Minibinder substitutions against an Enterococcus Panacea domain protein

The target is the antitoxin SocA-like Panacea domain-containing protein from Enterococcus.

Target sequence: MHKPKDVAKWFVANTDVASGSQITPLKIQKLLYYAQAWYLAIYNEPLMDTEFEAWAHGPVVPEVYHGLSDFKYNPVSISAEYFSDAEEVSCEQEVDLLQQIMDIYGIYDGKYLEKLTHQEDPWIQTRGDLPPEARCNEVISREVMKDFYRNMQGE

Starting binder sequence: MFEIEDLIEVAREYLSQGYDAEETARLALEYVKDNDLELEMWEMIDDEDQIERLTDVVERLLQ

This is the structural model for those sequences.
Amino acid sequence: MHKPKDVAKWFVANTDVASGSQITPLKIQKLLYYAQAWYLAIYNEPLMDTEFEAWAHGPVVPEVYHGLSDFKYNPVSISAEYFSDAEEVSCEQEVDLLQQIMDIYGIYDGKYLEKLTHQEDPWIQTRGDLPPEARCNEVISREVMKDFYRNMQGE
Amino acid sequence: MFEIEDLIEVAREYLSQGYDAEETARLALEYVKDNDLELEMWEMIDDEDQIERLTDVVERLLQ
Repeated sequence: MHKPKDVAKWFVANTDVASGSQITPLKIQKLLYYAQAWYLAIYNEPLMDTEFEAWAHGPVVPEVYHGLSDFKYNPVSISAEYFSDAEEVSCEQEVDLLQQIMDIYGIYDGKYLEKLTHQEDPWIQTRGDLPPEARCNEVISREVMKDFYRNMQGE
Repeated sequence: MFEIEDLIEVAREYLSQGYDAEETARLALEYVKDNDLELEMWEMIDDEDQIERLTDVVERLLQ
């Protein structure tokens, strides 16, 4: 089980900036969310030792938000001080999933991915009756995440 | 701390002056910048995105 920082660094390292792809703090948050959600759905265990909160901008890991806040909406540098003590993700099963997440979701920007999470039960159920703009720090249930994406998988 | 409810209060003041929803959103976000205020989370989205989202909020206030 990894720290969210380790997986965030993996996504930054594996974004092809030469092709014009960019990875912003918002996009990192969404990729982290889908990595955890699909790892739960497929392998029945968490990839990361963290919780996701149902913020107005979709699921967020607060530690990663604060660690990358200086970038704002700009592309995150692999050389960011926040990543200096990040550990490598080298397990074949984990890397295979992360690559699949990048292939499926990595073609979209953070704004698109945020809108996608707003249409899915884990975020919706956690928000309850809150207005879209309301502050919320409620934790998205791992069981709700696992069940939703497992059902989306079809079988 | 400056929170979303405070931003909505600023927006209501501009609405009372007769501005439409988009103009209201632009003025309220300009107020945030002019006063060196921060609205947690919103810095992850660019200025046009912030305007779009606040415009949607303001439109709901007009209902």

All structures and binding effects here are model predictions, and experiments might show something different.

V57N, in helix 3 of the binder, sends computed binding down relative to the starting design, which serves as the reference. The valine rests against target E133, whereas the mutant cannot be placed reliably on the target. A polar amide may suit this spot less well than a nonpolar group.

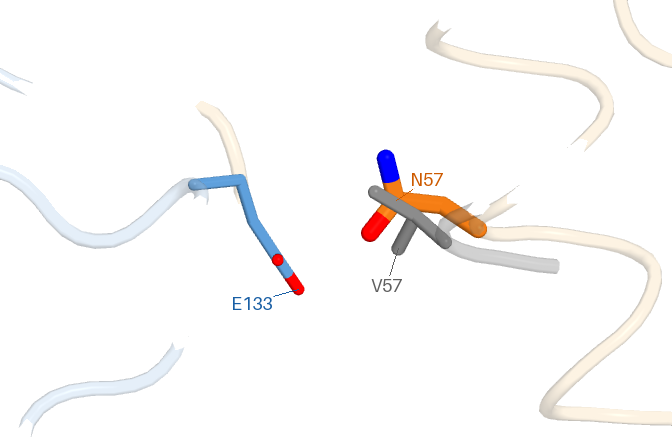
V57N beside target E133, with the old side chain in gray, the new one in orange and the target in blue. Each close-up shows one of several predicted models, with close polar atoms joined by dashes; the discussion ignores those that don't recur across predictions.

With M1S+E40L+D46A, computed binding drops sharply. In the reference, binder E40 lies against target Y65 and forms a salt bridge with target R135, binder D46 touches target Y73, and binder M1 has no stable contact. The mutant has no dependable pose. Removing the loop's acidic groups is a plausible cause, but the substitutions cannot be judged separately.

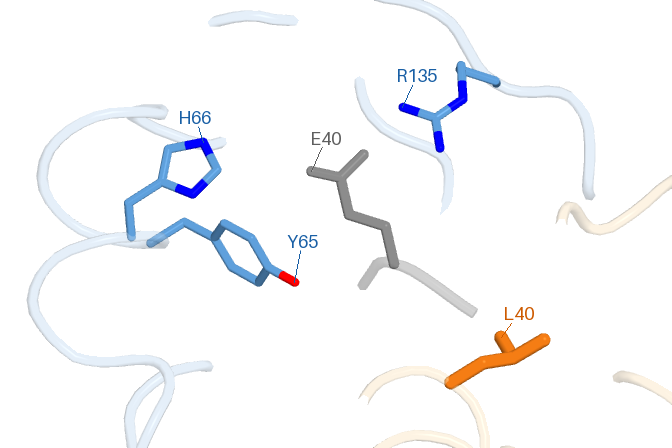
E40L laid onto the reference pose, near target Y65, H66 and R135.

W42K+M44Y+D46L also takes computed binding far down. All three positions lie in the binder's interface loop, where W42 meets target H57, M44 sits against target P25, L26 and Y65, and D46 meets target Y73. The mutant's placement is uncertain, so disrupted loop packing is only an inference.

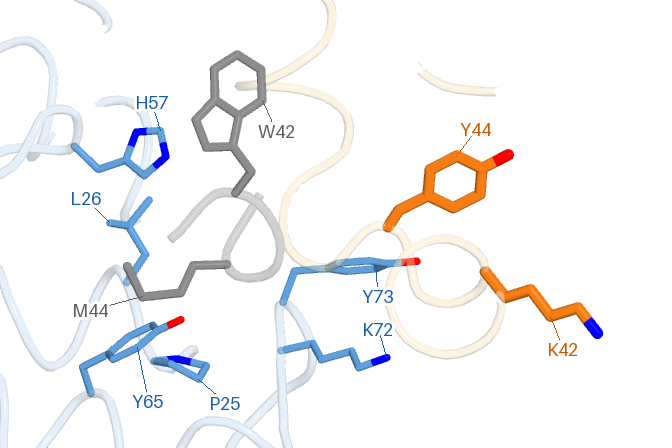
M44Y and W42K laid onto the reference pose, with target P25, L26, H57 and Y65.

Computed binding falls steeply for E40Y+W42L+M44D. This mutant removes the charge that pairs with target R135, shrinks the side chain on target H57, and puts a carboxylate where methionine meets target P25, L26 and Y65. A charge on that nonpolar patch is probably costly, though no trustworthy pose confirms it.

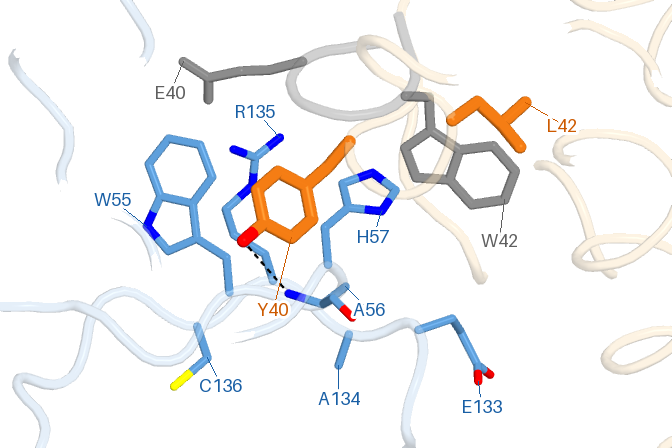
E40Y and W42L with target W55, H57, E133 and R135.

M41Q raises computed binding by a large margin and becomes the reference. Glutamine keeps this loop position's packing against target W55 and its backbone hydrogen bond to target Y65, but gives up target H57. Binder M44 and I45 now touch that histidine, and M44 gains target W55 while leaving target P25. In helix 3, binder D49 loses its salt bridge to target K111, and binder R53 stops packing against target H57. The gain may come from a better-seated loop, with a polar side chain of similar length replacing methionine.

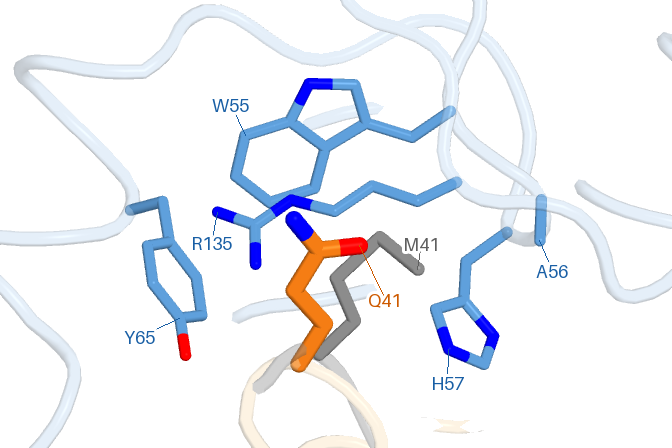
M41Q among target W55, H57, Y65 and R135.

On the new reference, Q41I+E43W+M44L drives computed binding far down. Binder I41 loses target W55 and makes its backbone hydrogen bond to target H57 instead of Y65. Binder W43 still touches target K72 but lacks the glutamate's hydrogen bond to target Y65 and its backbone pairing with target Y73. Binder L44 holds target L26 and Y65 without reaching W55 or H57. Branched and bulky side chains may fit this loop poorly, although no single one can be blamed.

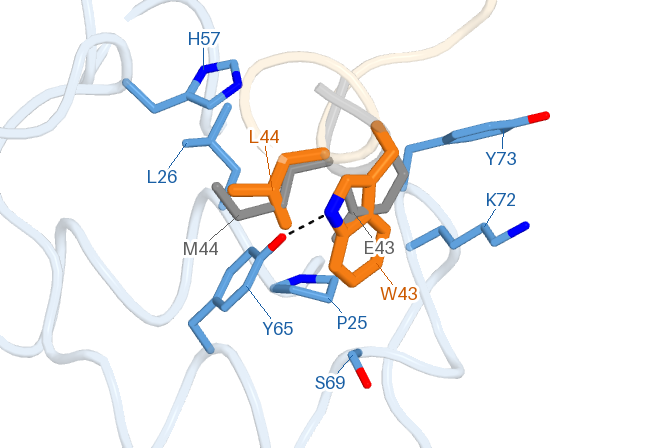
M44L and E43W with target L26, H57, Y65, K72 and Y73.

Q41V+W42N+R60I lowers computed binding greatly. It replaces the loop side chains lying against target W55 and H57 and removes the helix 3 arginine paired with target E133. No clear binding pose emerges, leaving both lost packing and lost charge pairing as possible causes.

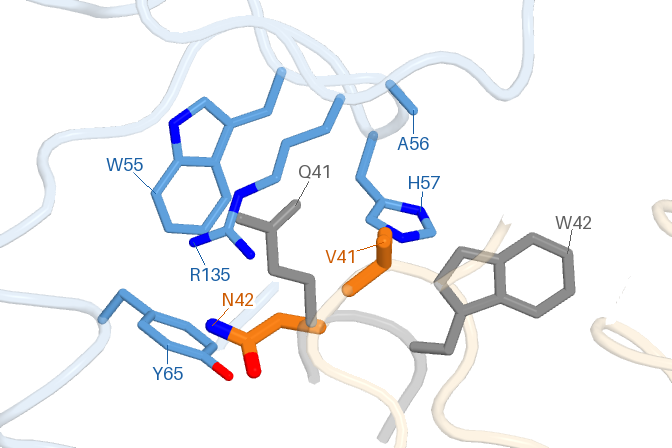
Q41V and W42N laid onto the reference pose, near target W55, H57 and Y65.

For I8R+I45V+R53Y, computed binding is again far lower. Binder R8, in helix 1, gains a salt bridge to target E133, and binder V45 stays on target H57. Binder Y53 trades the arginine's hydrogen bond to target H57 and salt bridge to target E114 for packing against target P132 and E133 and a hydrogen bond to the P132 backbone. Binder E43 also loses its backbone pairing with target Y73. The new interactions apparently fail to repay the lost ones.

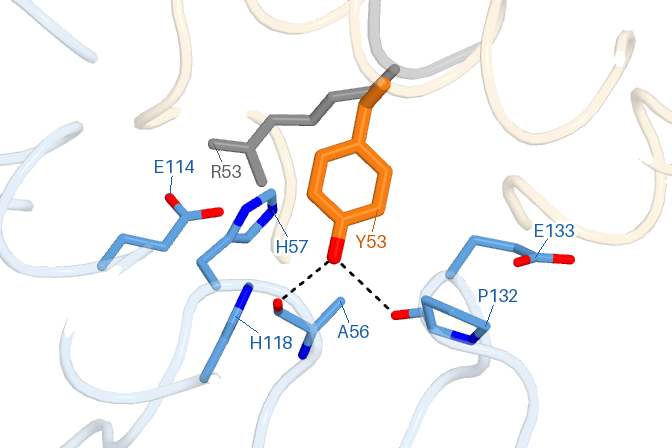
R53Y with target H57, E114, P132 and E133.

E40D brings computed binding down. The shorter acid still forms the salt bridge with target R135, while binder E43 loses its hydrogen bond and packing with target Y65. Reaching the arginine with a shorter side chain may tug on the loop, so charge alone seems insufficient here.

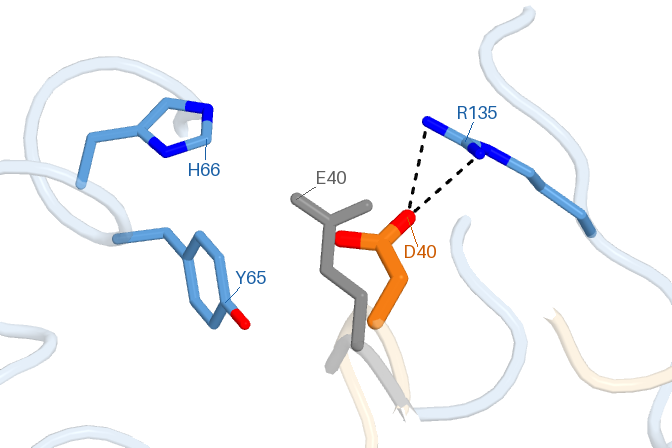
E40D near target Y65, H66 and R135.

D49N produces a large fall in computed binding. Both side chains lie against target K111 from helix 3, and the only other contact change is that binder M44 regains target P25. The contacts do not explain the drop, though a negative charge near the lysine could matter even without a steady salt bridge.

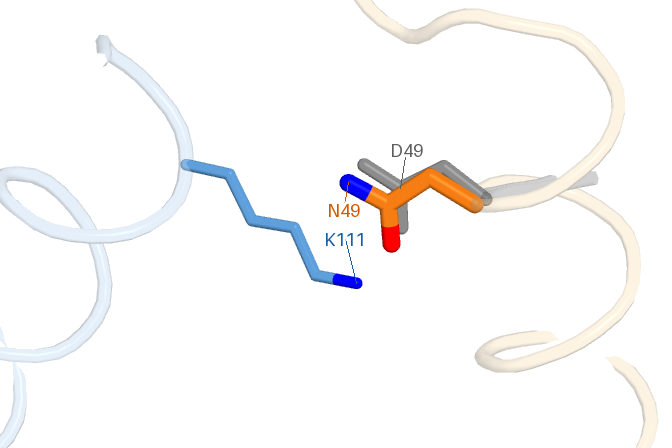
D49N beside target K111.

D47P leaves computed binding about level, and the reference stays. At the start of helix 3, the aspartate has no lasting contact, whereas proline leans on target Y73. Binder Q41 gains a hydrogen bond to target N137, but binder E43 lets go of target Y65 and K72. These gains and losses may cancel.

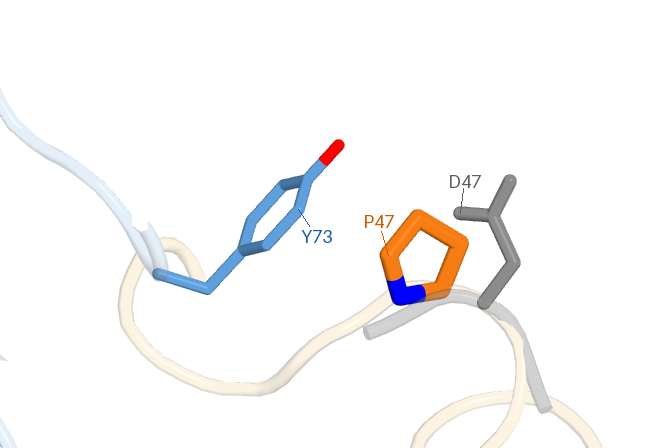
D47P beside target Y73.

Computed binding goes down with R53T. The long, charged arginine reaches from helix 3 to hydrogen-bond with target H57 and pair with target E114, while threonine makes no steady contact. Together with the earlier tyrosine mutant, this suggests that the position needs arginine's reach and charge.

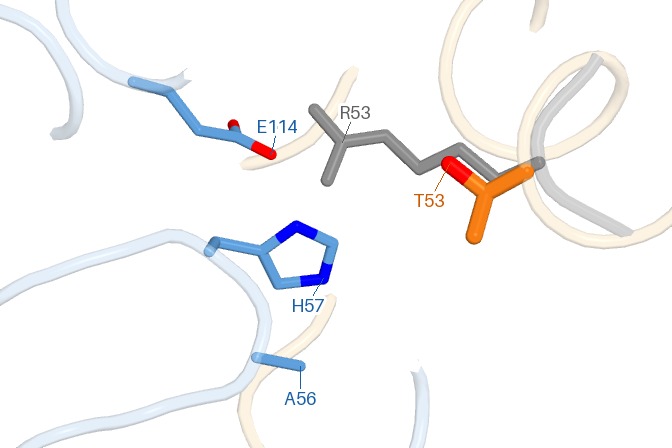
R53T with target A56, H57 and E114.

M44Y on its own pulls computed binding down heavily. The tyrosine keeps target L26 and Y65, adds target P25 and hydrogen-bonds to target Q29, but loses the methionine's contacts with target W55 and H57. Neighboring binder E43 also comes away from target Y65 and K72. A rigid ring probably fits this patch less well than a flexible thioether, despite the added hydrogen bond.

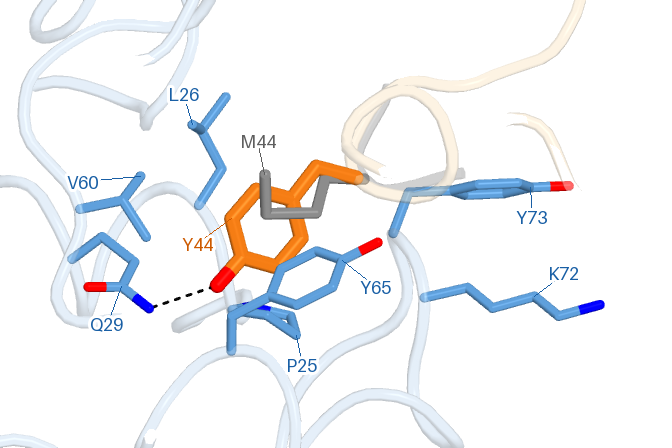
M44Y among target P25, L26, Q29 and Y65.

I4L+E52L+R60S sends computed binding far below the reference. Binder L4 touches target E133 from helix 1, as isoleucine does. In helix 3, binder L52 and S60 lose the salt bridges to target K111 and E133, respectively, and find no replacement. Those losses are the likeliest cause, though neither is tested alone.

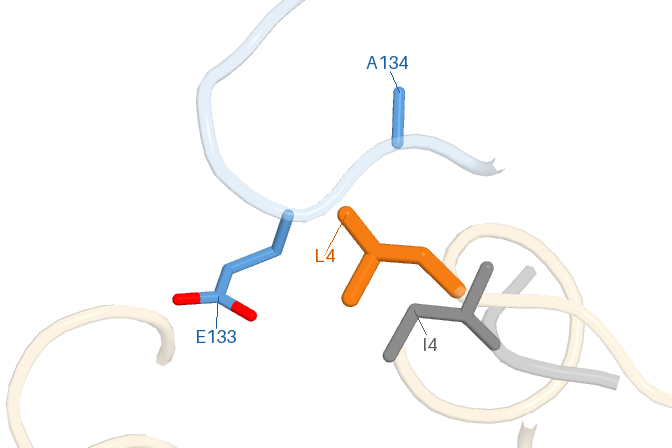
I4L beside target E133 and A134.

A steep decline in computed binding follows E40W+E43M+I45M. Binder W40 spreads over target W55, H66 and R135 but cannot form the salt bridge. Binder M43 only grazes the region around target Y65, K72 and Y73, while binder M45 stays on target H57. That histidine loses its packing with binder W42 and its hydrogen bond with binder R53. Added hydrophobic bulk seems a poor exchange for the polar interactions.

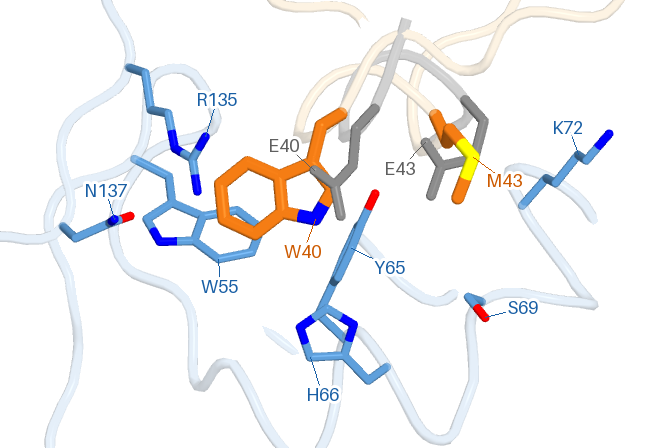
E43M and E40W with target W55, Y65, H66, K72 and R135.

With E3D+E43G+D47P, computed binding goes up, and this mutant, still carrying M41Q, becomes the reference. Binder G43 hydrogen-bonds to target Y65 through its backbone, P47 rests on target Y73, and D3 only brushes target R135. Binder Q41 exchanges its backbone bond to target Y65 for a hydrogen bond to target N137, W42 gains one to target H57, and M44 leaves target W55 and H57 for target P25. Since D47P alone is neutral, the gain seems to need at least one of its partners. Glycine may let the loop adopt a better backbone shape, but its effect is not isolated.

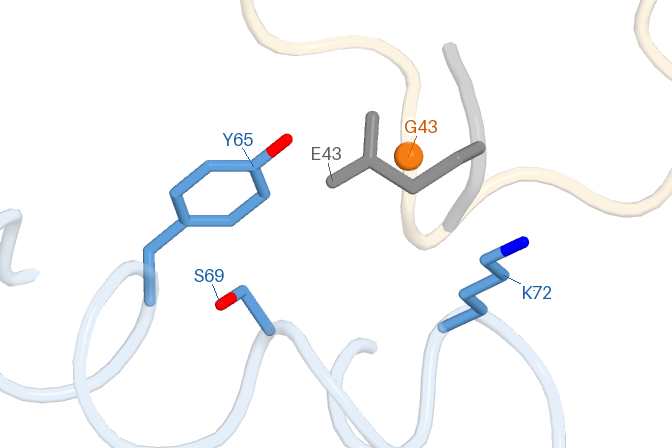
E43G near target Y65, S69 and K72.

I8K makes little difference to computed binding and is not kept. The helix 1 isoleucine scarcely reaches target E133, while lysine lies against it and forms a salt bridge. Binder R60 already pairs with that glutamate, which may leave little to gain from another positive charge.

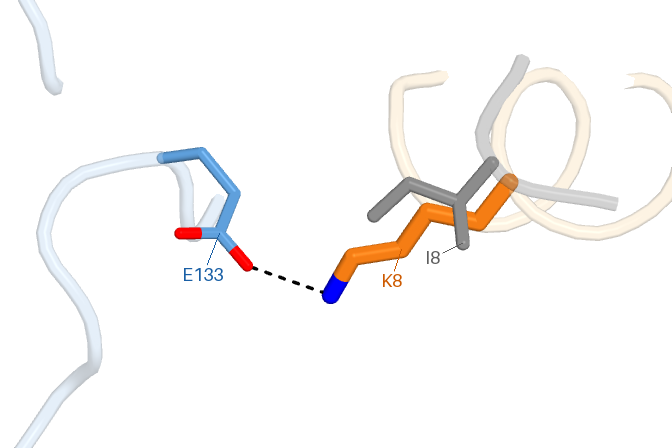
I8K beside target E133.

Computed binding holds roughly steady with L62Q, so the reference is unchanged. Neither side chain makes a stable target contact from the end of helix 3, which is consistent with a position outside the interface.

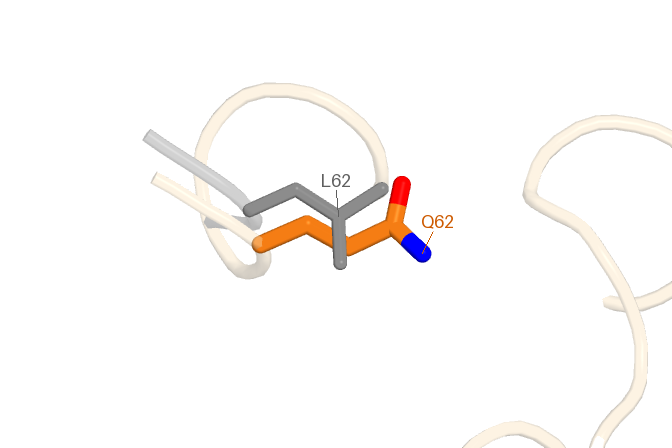
L62Q, with no target residue close enough to be drawn.

V57A leaves computed binding essentially unchanged and is not carried forward. Alanine still touches target E133. Asparagine here lowers computed binding in the starting design, so nonpolar character may matter more than size, although the two mutants have different backgrounds.

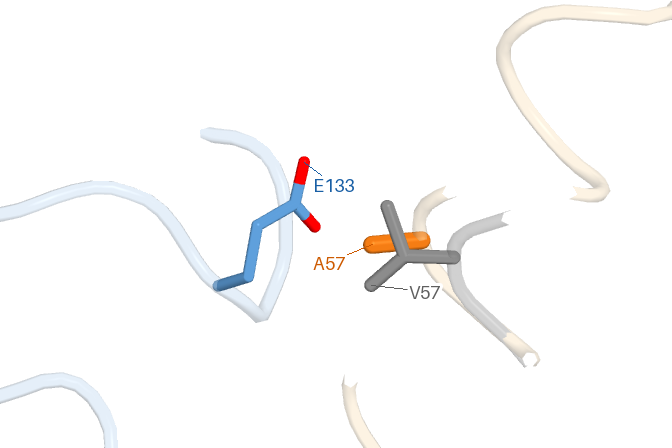
V57A beside target E133.

The best design overall is E3D+M41Q+E43G+D47P, with computed binding far above that of the starting design.

Final binder sequence: MFDIEDLIEVAREYLSQGYDAEETARLALEYVKDNDLELEQWGMIDPEDQIERLTDVVERLLQ

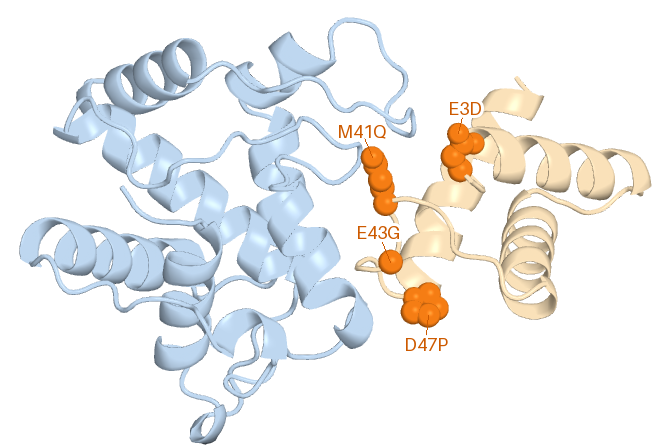
The whole final complex, with the target in pale blue, the binder in pale orange and the side chains that differ from the start as orange spheres.

Against this target, the predictions favor a closely fitted binder loop at positions 40 to 46. Glutamine at 41, lying on target W55 and hydrogen-bonding to target N137 in the final design, is the clearest single gain. Flexible methionine at 44 suits the patch formed by target P25, L26, Q29 and Y65, and glutamate at 40 is preferred to aspartate opposite target R135. Binder W42 and I45 cover target H57, and D46 meets target Y73, though these positions are only varied in combinations. Binder G43 and P47 are favored as part of a set with D3.

Along helix 3, the predictions favor complementary charges: binder D49 and E52 facing target K111, R53 reaching target H57 and E114, and R60 facing target E133. The evidence is most direct for D49 and R53. A small nonpolar side chain suffices at binder position 57, while lysine at 8 and glutamine at 62 are tolerated without benefit. The predictions argue against neutralizing the helix 3 charges, placing tyrosine at 44, or trading the loop's polar interactions for hydrophobic bulk, even where doing so creates new contacts.